Scientist: The target is a cyclase family protein from Tomitella: MHHHTPTAAHAARPRRIVDLTHTLDEDFPLWPGDPLFRMRRIREAPEFLVHELCFGEHTGTHVDAPLHCVPGGDAVDRIRVDDLLAPLVLVDIADRTASDPDALATPADLAAWESLHGRIPDGALVALITRPARGRPDGKVNPEAPAQPHDDAEVHALTRSLTPDAAGIAHWPGFSREAAEFLVQRRAVVAIGTDAPSIDCGASTAFPAHHAVLGAGRYAVEMLAALRALPPAGATAVVAPLKHRGGSGGPARVLALLD

The starting nanobody, numbered sequentially like the target, is: EVQLVESGGGVVQPGGSLRLSCVASRIEDPLHRAAWYRQTPGNQRDWLATITRRGRTDYADSVKGRFTVSRDNAKNTVYLQMNSLRPEDTALYYCRDLQYLYWGQGTLVTVSS

A model of the two together, with the target as the first chain:
């Protein structure tokens, strides 16, 4: 009897990959006071195009490592590789923005989510959706202004969020301390995240969600893109930050894999 | 430290137009994000418009369609074109650097018959 052993099966390619990462350029909105993103061409020879990049660690779609808020905490290069691939859970609180631009996700929101979708799995990345579903934009622009050179509605919304109001306060929804503590302590999440500039709301001065998550040795992912393209559960997130020694965070390419 | 100087304010009749300028100095690169605000006596400074380094713009509803923000990065200058001016547009107008949150000194606009 002769029988040829079949070739080993390759891992199934996911049916769909969603890029959760904003394109970084010199116009991307930044936390006030942070270093500018700069890209400088350093070769004039036509054989190779090379740029020098200079940027803050918390630029664009990025990871906060424990070291960001915790003296002696793990740096970004020390995040366990097993924690960079995680079940992705999405909690939508955008409907509150009209009544409270600094709305906080609560443990009750998480309980409601679990009643619909099942228990948040250990090792998850739990991210907030903070902006309403994009309706048809108002087609009106200033008639004397040209059309926007590139209309990325999510980047526009981030830019608006980082523009202070009359009182000098910028606004976006975030996690409550209690929700962040619940996720870390009772659901063993590896990270929390948001499509907003921060996991703490815009009006926050004490940053309790940062302290709860980073203080427990977990990480955060901020300024995520395209979360509304995904179901509330079932995707796997891949989080790939720049791996520089001793970093407090880093820009990351973040993907969602769907079967 | 960025230094911002506004100019172009003055007196104009209702329905008229003015163009304000904001020149940034003491920096090598053009401003990143810049914005225009205005202030009437006894009130907070109200945000009017924002422009990014590469020219993306955003406007408060109160001025959308009448005001246009623009920039000339070679001159490190940001502009506010104000059309169809109304008496309620009378205010002190400020330029602001939104990356480091510096203010200019302001330029006065008076809309009066």
């Amino acid at each position: 009897m002769h029988h040829h052993t079949p070739t080993a099966a390759h891992a199934a390619r996911p049916r769909r990959i969603v890029d959760l990462t904003h394109t970084l350029d010199e116009d991307f909105p930044l936390w006030p006071g942070d270093p500018l993103f700069r890209m400088r061409r350093i070769r004039e020879a036509p054989e190779f195009l090379v740029h020098e990049l200079c940027f803050g660690e918390h630029t664009g779609t990025h990871v906060d490592a424990p070291l960001h808020c915790v003296p002696g905490g793990d740096a970004v290069d020390r995040i366990r590789v097993d924690d960079l691939l995680a079940p992705l859970v999405l909690v939508d609180i955008a409907d509150r923005t009209a009544s409270d631009p600094d709305a906080l996700a609560t443990p009750a929101d998480l309980a409601a989510w679990e009643s619909l979708h099942g228990r948040i799995p250990d090792g998850a990345l739990v991210a907030l959706i903070t902006r309403p579903a994009r309706g048809r934009p108002d087609g009106k622009v200033n008639p004397e202004a040209p059309a926007q050179p590139h209309d990325d509605a999510e980047v526009h919304a981030l830019t608006r969020s980082l523009t202070p109001d009359a009182a000098g306060i910028a606004h976006w929804p975030g996690f409550s301390r209690e929700a962040a503590e619940f996720l870390v302590q009772r659901r063993a999440v590896v990270a929390i995240g948001t499509d907003a500039p921060s996991i703490d709301c815009g009006a926050s001065t004490a940053f309790p969600a940062h302290h709860a998550v980073l203080g427990a040795g977990r990480y955060a992912v901020e300024m995520l893109a395209a979360l509304r393209a995904l179901p509330p559960a079932g995707a796997t997130a891949v989080v790939a930050p720049l791996k520089h020694r001793g970093g407090s965070g880093g820009p990351a390419r973040v993907l969602a894999l769907l079967d | 430290e960025v230094q911002l100087v506004e100019s172009g304010g003055g007196v104009v009749q209702p329905g008229g137009s003015l163009r304000l300028s904001c020149v940034a100095s003491r920096i090598e690169d053009p401003l990143h994000r810049a914005a225009w605000y205005r202030q009437t006596p006894g009130n907070q400074r109200d945000w009017l418009a924002t422009i990014t380094r590469r020219g993306r713009t955003d406007y408060a509803d109160s001025v959308k369609g009448r005001f246009t923000v623009s920039r000339d990065n070679a001159k490190n200058t940001v502009y506010l074109q104000m059309n169809s001016l109304r008496p309620e547009d009378t205010a002190l107008y400020y330029c602001r650097d939104l990356q480091y949150l510096y203010w200019g000194q302001g330029t006065l606009v008076t809309v009066s018959s």

Colleague: The structures are predictions, and every binding outcome is computed from them rather than measured.

Scientist: In the binder's CDR1, Asp29 forms a salt bridge with target Arg38. What does p.Asp29Gln do?

Colleague: Predicted binding is essentially unchanged, so the starting design stays as the parent, the best design so far. Gln29 only grazes target Leu36 and Arg38. In the binder, Arg53 gains a salt bridge to target Glu26, while Arg56 loses its hydrogen bond to the backbone of target Asp27. The original charge pair seems dispensable, perhaps because the new one compensates.

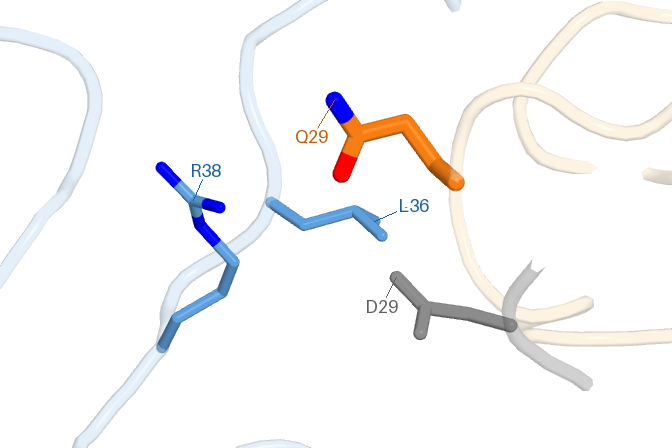
The p.Asp29Gln site beside target Leu36 and Arg38, with the old side chain gray, the new one orange and target residues blue. Dashes in these pictures mark polar contacts in a single prediction; the text counts only contacts that most of the models share.

Scientist: Arg56 in CDR2 makes a salt bridge with target Asp27 and hydrogen bonds to its backbone and to Thr159. How does p.Arg56Leu fare?

Colleague: It ranks lower and is dropped. The binder has no reliable predicted pose. Leucine is shorter and cannot make those polar contacts, which may explain the loss.

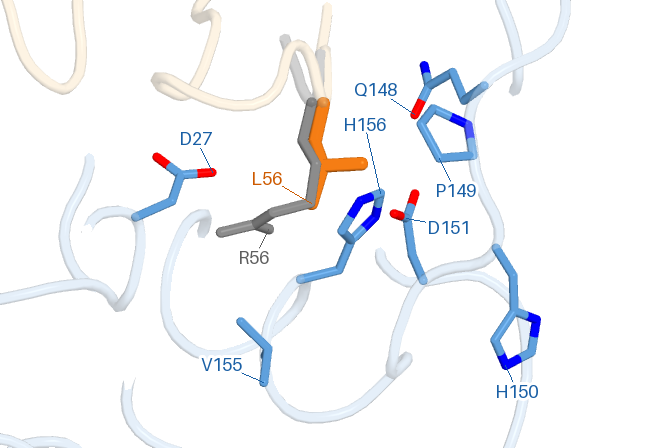
The p.Arg56Leu change, with target residues including Asp27, His150 and His156.

Scientist: Over in CDR3, Tyr100 rests against target Gly33. What about p.Tyr100Phe?

Colleague: This variant ranks about level with the parent and is not kept. Phe100 touches both Gly33 and Leu36 of the target. Binder Arg33 gains a hydrogen bond to the target's Thr159 backbone, but binder Arg56 loses its bond to the Asp27 backbone. The tyrosine hydroxyl appears unnecessary.

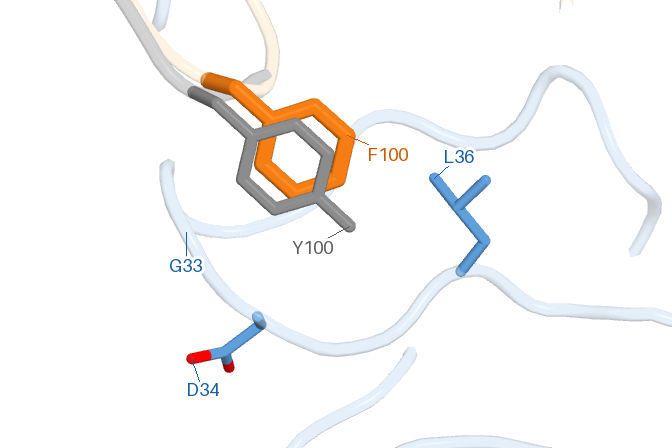
The p.Tyr100Phe change near target Gly33, Asp34 and Leu36.

Scientist: Back to Arg56, which links target Asp27 and Thr159. What happens with p.Arg56Phe?

Colleague: Predicted affinity holds about steady, and the parent stays. The ring lies against target Gln148 and His156. Binder His32 and Arg54 add packing with target Asp27 and Asp25, respectively, while binder Trp47 leaves target Arg160. A broad aromatic face may recover through packing what the polar contacts provided, something leucine apparently cannot do.

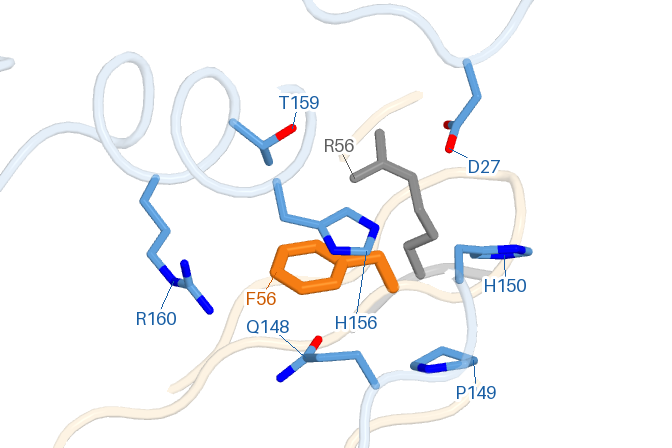
The p.Arg56Phe change among target residues including Asp27, Gln148 and His156.

Scientist: Thr50 in CDR2 only brushes target Thr163. How does p.Thr50Tyr compare?

Colleague: Predicted binding is improved, making this the new parent. Tyr50 sits against Thr159 and Arg160 on a target helix. Binder Arg33 also packs against Thr159 and hydrogen bonds to its backbone. The larger ring probably fills space that threonine leaves empty.

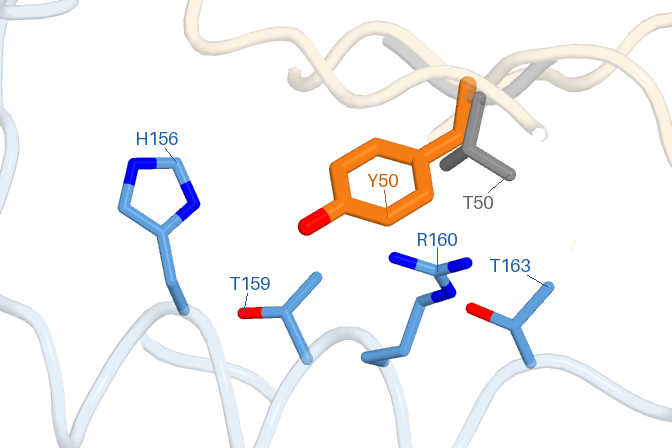
The p.Thr50Tyr change with target His156, Thr159, Arg160 and Thr163.

Scientist: Tyr59, also in CDR2, makes marginal contact with target Arg160. What comes of p.Tyr59Glu?

Colleague: Predicted affinity decreases, so the change is left out. Although glutamate could pair with arginine, Glu59 finds no lasting partner on the target, and binder Arg56 loses its hydrogen bond to Thr159. Tyrosine may help by supporting the binder's own structure.

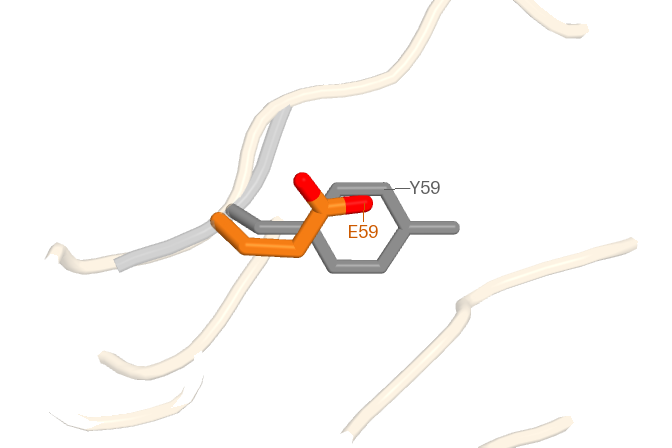
The p.Tyr59Glu change, with no target residue close enough to be drawn.

Scientist: In this parent, Arg56 hydrogen bonds to target Thr159 and the Asp27 backbone. And p.Arg56Lys?

Colleague: It ranks lower, and arginine stays. Lys56 forms a salt bridge with target Asp152 instead, and binder Tyr50 gains a hydrogen bond to target His156. Positive charge alone seems insufficient. Arginine's flat, branched tip can engage several partners at once, whereas lysine offers neither that nor an aromatic face.

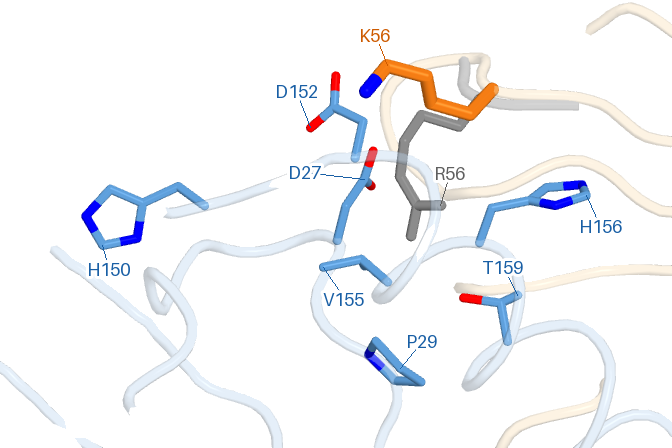
The p.Arg56Lys change, with target residues including Asp27, Asp152 and Thr159.

Scientist: With Tyr50 present and Arg56 making those same hydrogen bonds, what does p.Arg56Leu give?

Colleague: Predicted binding is sharply reduced, and the variant is discarded. Leu56 keeps no consistent contact with the target. The packing from Tyr50 apparently cannot make up for the missing link to Asp27 and Thr159.

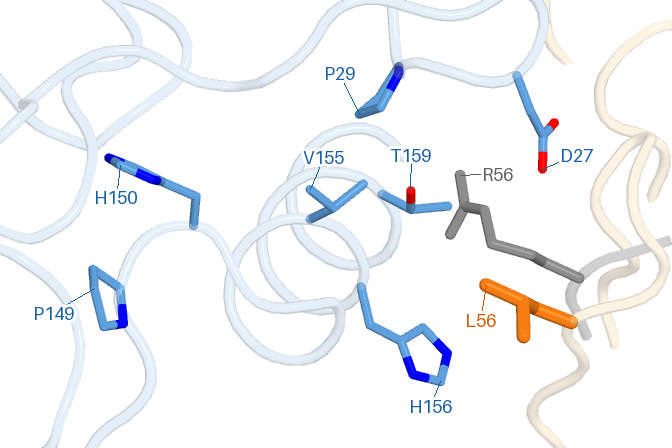
The p.Arg56Leu change near target residues including Asp27, His156 and Thr159.

Scientist: Asp58 in CDR2 lies against target Arg160 and forms a salt bridge with it. What is the result of p.Asp58Lys?

Colleague: The variant ranks far lower and is set aside. No dependable pose emerges. Reversing the charge removes the salt bridge and would put two positive groups together, a likely cause of the drop.

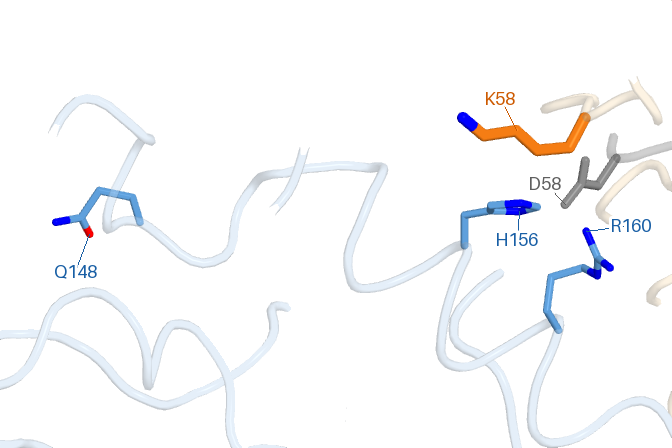
The p.Asp58Lys change with target Gln148, His156 and Arg160.

Scientist: Tyr100 still contacts target Gly33. How does p.Tyr100Phe do on the Tyr50 parent?

Colleague: Here predicted affinity increases, and the variant becomes the parent. Phe100 packs against target Gly33 and Leu36, and a nonpolar ring plausibly suits the leucine. Yet it makes those same contacts in the earlier, neutral variant, so they do not explain the difference. The benefit may depend on the rest of the binder.

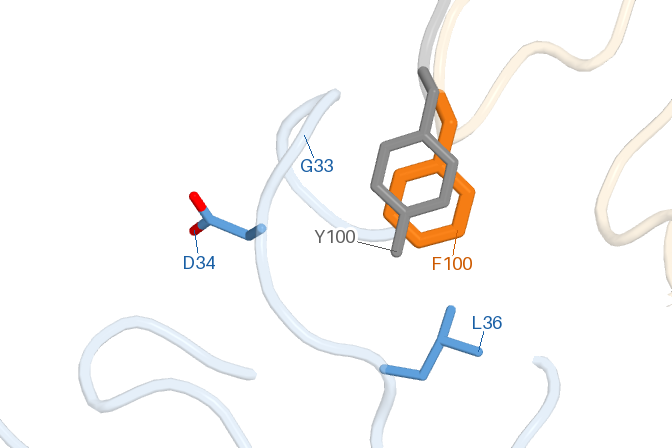
The p.Tyr100Phe change beside target Gly33, Asp34 and Leu36.

Scientist: Arg54 in CDR2 has a salt bridge to target Asp25, packs against Asp27 and hydrogen bonds to it through its own backbone. What about p.Arg54Lys?

Colleague: Predicted binding is about the same, so the parent stands. Lys54 keeps the Asp27 contacts and switches its salt bridge to target Glu26. Binder Arg56 gains packing with target His150, while binder His32 loses its hydrogen bond to the Glu26 backbone. This acidic loop seems to accept either basic side chain.

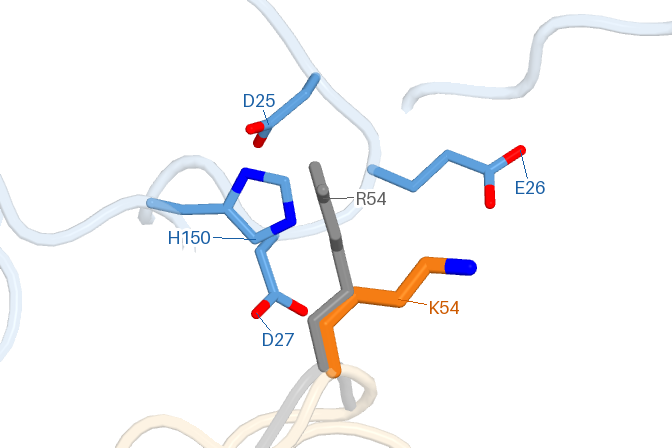
The p.Arg54Lys change with target Asp25, Glu26, Asp27 and His150.

Scientist: Its neighbor Arg53 hydrogen bonds to target Asp27 through the binder's backbone. Where does p.Arg53Leu land?

Colleague: It ranks higher and takes over as the parent. Leu53 preserves the backbone bond and packs against target Glu26. Binder His32 gains contact with target Leu30, although binder Arg54 loses its salt bridge to Asp25. The added packing may be responsible. Removing the charge could also help, since Arg53 sits near the like-charged target Arg38 in the starting design.

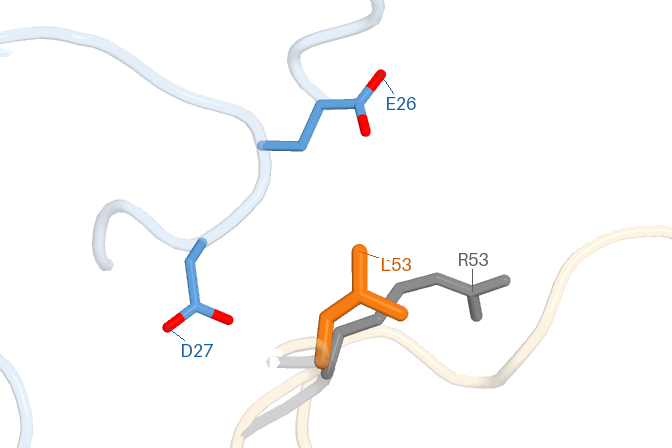
The p.Arg53Leu change next to target Glu26 and Asp27.

Scientist: Thr52 in CDR2 hydrogen bonds to target Asp27. What does p.Thr52Ser do?

Colleague: Predicted affinity decreases steeply, so threonine stays. Ser52 still bonds to Asp27, but contacts shift elsewhere. Binder His32 loses its hold on target Glu26 and Leu30, and binder Arg33 trades its backbone partner, target Thr159, for Leu30. Binder Leu98 picks up target Thr163. Threonine's branched shape may keep the surrounding loops positioned, which a hydroxyl alone would not do.

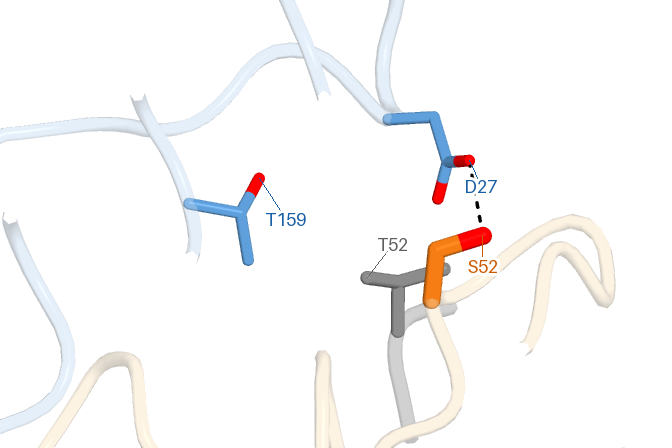
The p.Thr52Ser change with target Asp27 and Thr159.

Scientist: Arg56 now has its salt bridge and backbone bond with target Asp27, hydrogen bonds to His156 and Thr159, and packing against His156. How does p.Arg56Ala turn out?

Colleague: It ranks far below the parent and is not adopted. Ala56 makes no stable target contact, and binder His32 loses its packing with target Leu30. A methyl group is presumably too small to provide either arginine's bonds or phenylalanine's packing.

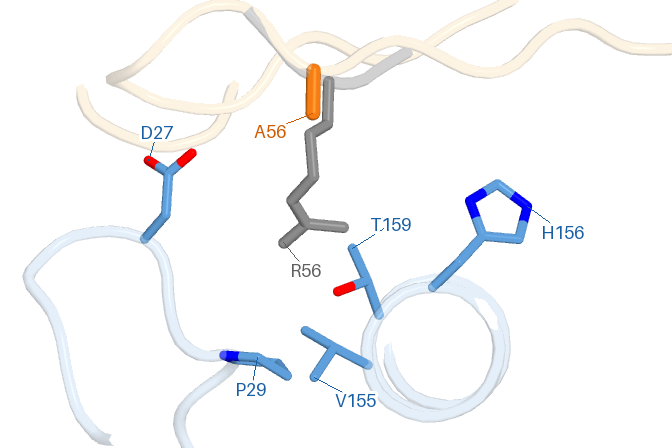
The p.Arg56Ala change among target Asp27, Pro29, Val155, His156 and Thr159.

Scientist: Returning to Thr52 and its hydrogen bond with target Asp27, what about p.Thr52Asn?

Colleague: Predicted binding is greatly reduced, and the parent is retained. The pose is too uncertain to assign contacts. Asparagine can donate hydrogen bonds, but like serine it lacks threonine's branch next to the backbone, again suggesting that shape matters here.

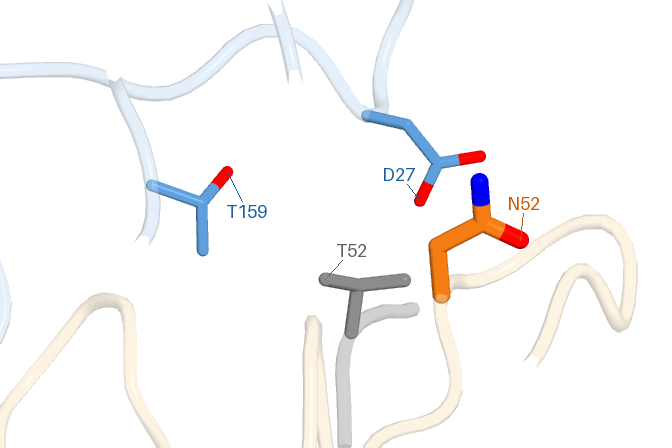
The p.Thr52Asn change near target Asp27 and Thr159.

Scientist: Which design comes out best overall?

Colleague: The one carrying p.Thr50Tyr/p.Arg53Leu/p.Tyr100Phe, which ranks far higher than the start and has a confidently predicted interface. Its sequence is: EVQLVESGGGVVQPGGSLRLSCVASRIEDPLHRAAWYRQTPGNQRDWLAYITLRGRTDYADSVKGRFTVSRDNAKNTVYLQMNSLRPEDTALYYCRDLQFLYWGQGTLVTVSS

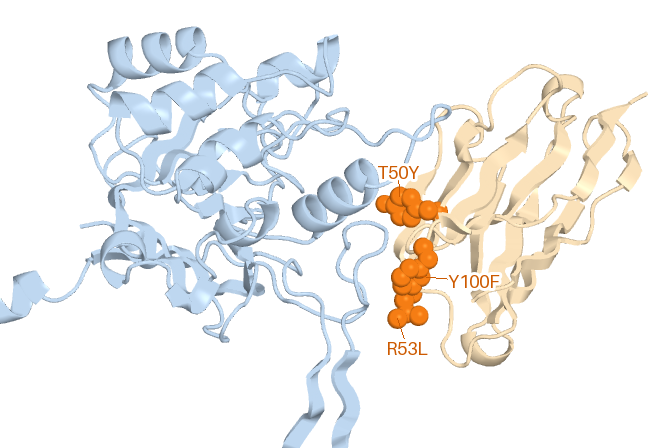
The whole final complex, with the target pale blue, the binder pale orange and the side chains that differ from the start as orange spheres.

Scientist: So what does this target want from a binder?

Colleague: The predictions favor a CDR2 that joins the target's acidic loop around Asp27 to the helix bearing His156, Thr159 and Arg160. On the binder, that means threonine at 52 for Asp27, arginine at 56 to span loop and helix, and aspartate at 58 for Arg160. Phenylalanine is tolerated at 56, though it is tried only in the starting design. Tyrosine at 50 covers the helix, leucine at 53 packs against Glu26, and phenylalanine at 100 meets Gly33 and Leu36. Position 54 accepts arginine or lysine, and 29 can do without its charge.

Binder His32, Gln99 and Leu101 also contact the target between Glu26 and Leu36, while binder Arg33, Tyr37, Gln44 and Trp47 cover the stretch from Thr159 to Ala167. None of these is varied, so their preferences are unknown. The predictions argue against serine or asparagine at 52, against leucine, alanine or lysine at 56, and against lysine at 58 or glutamate at 59.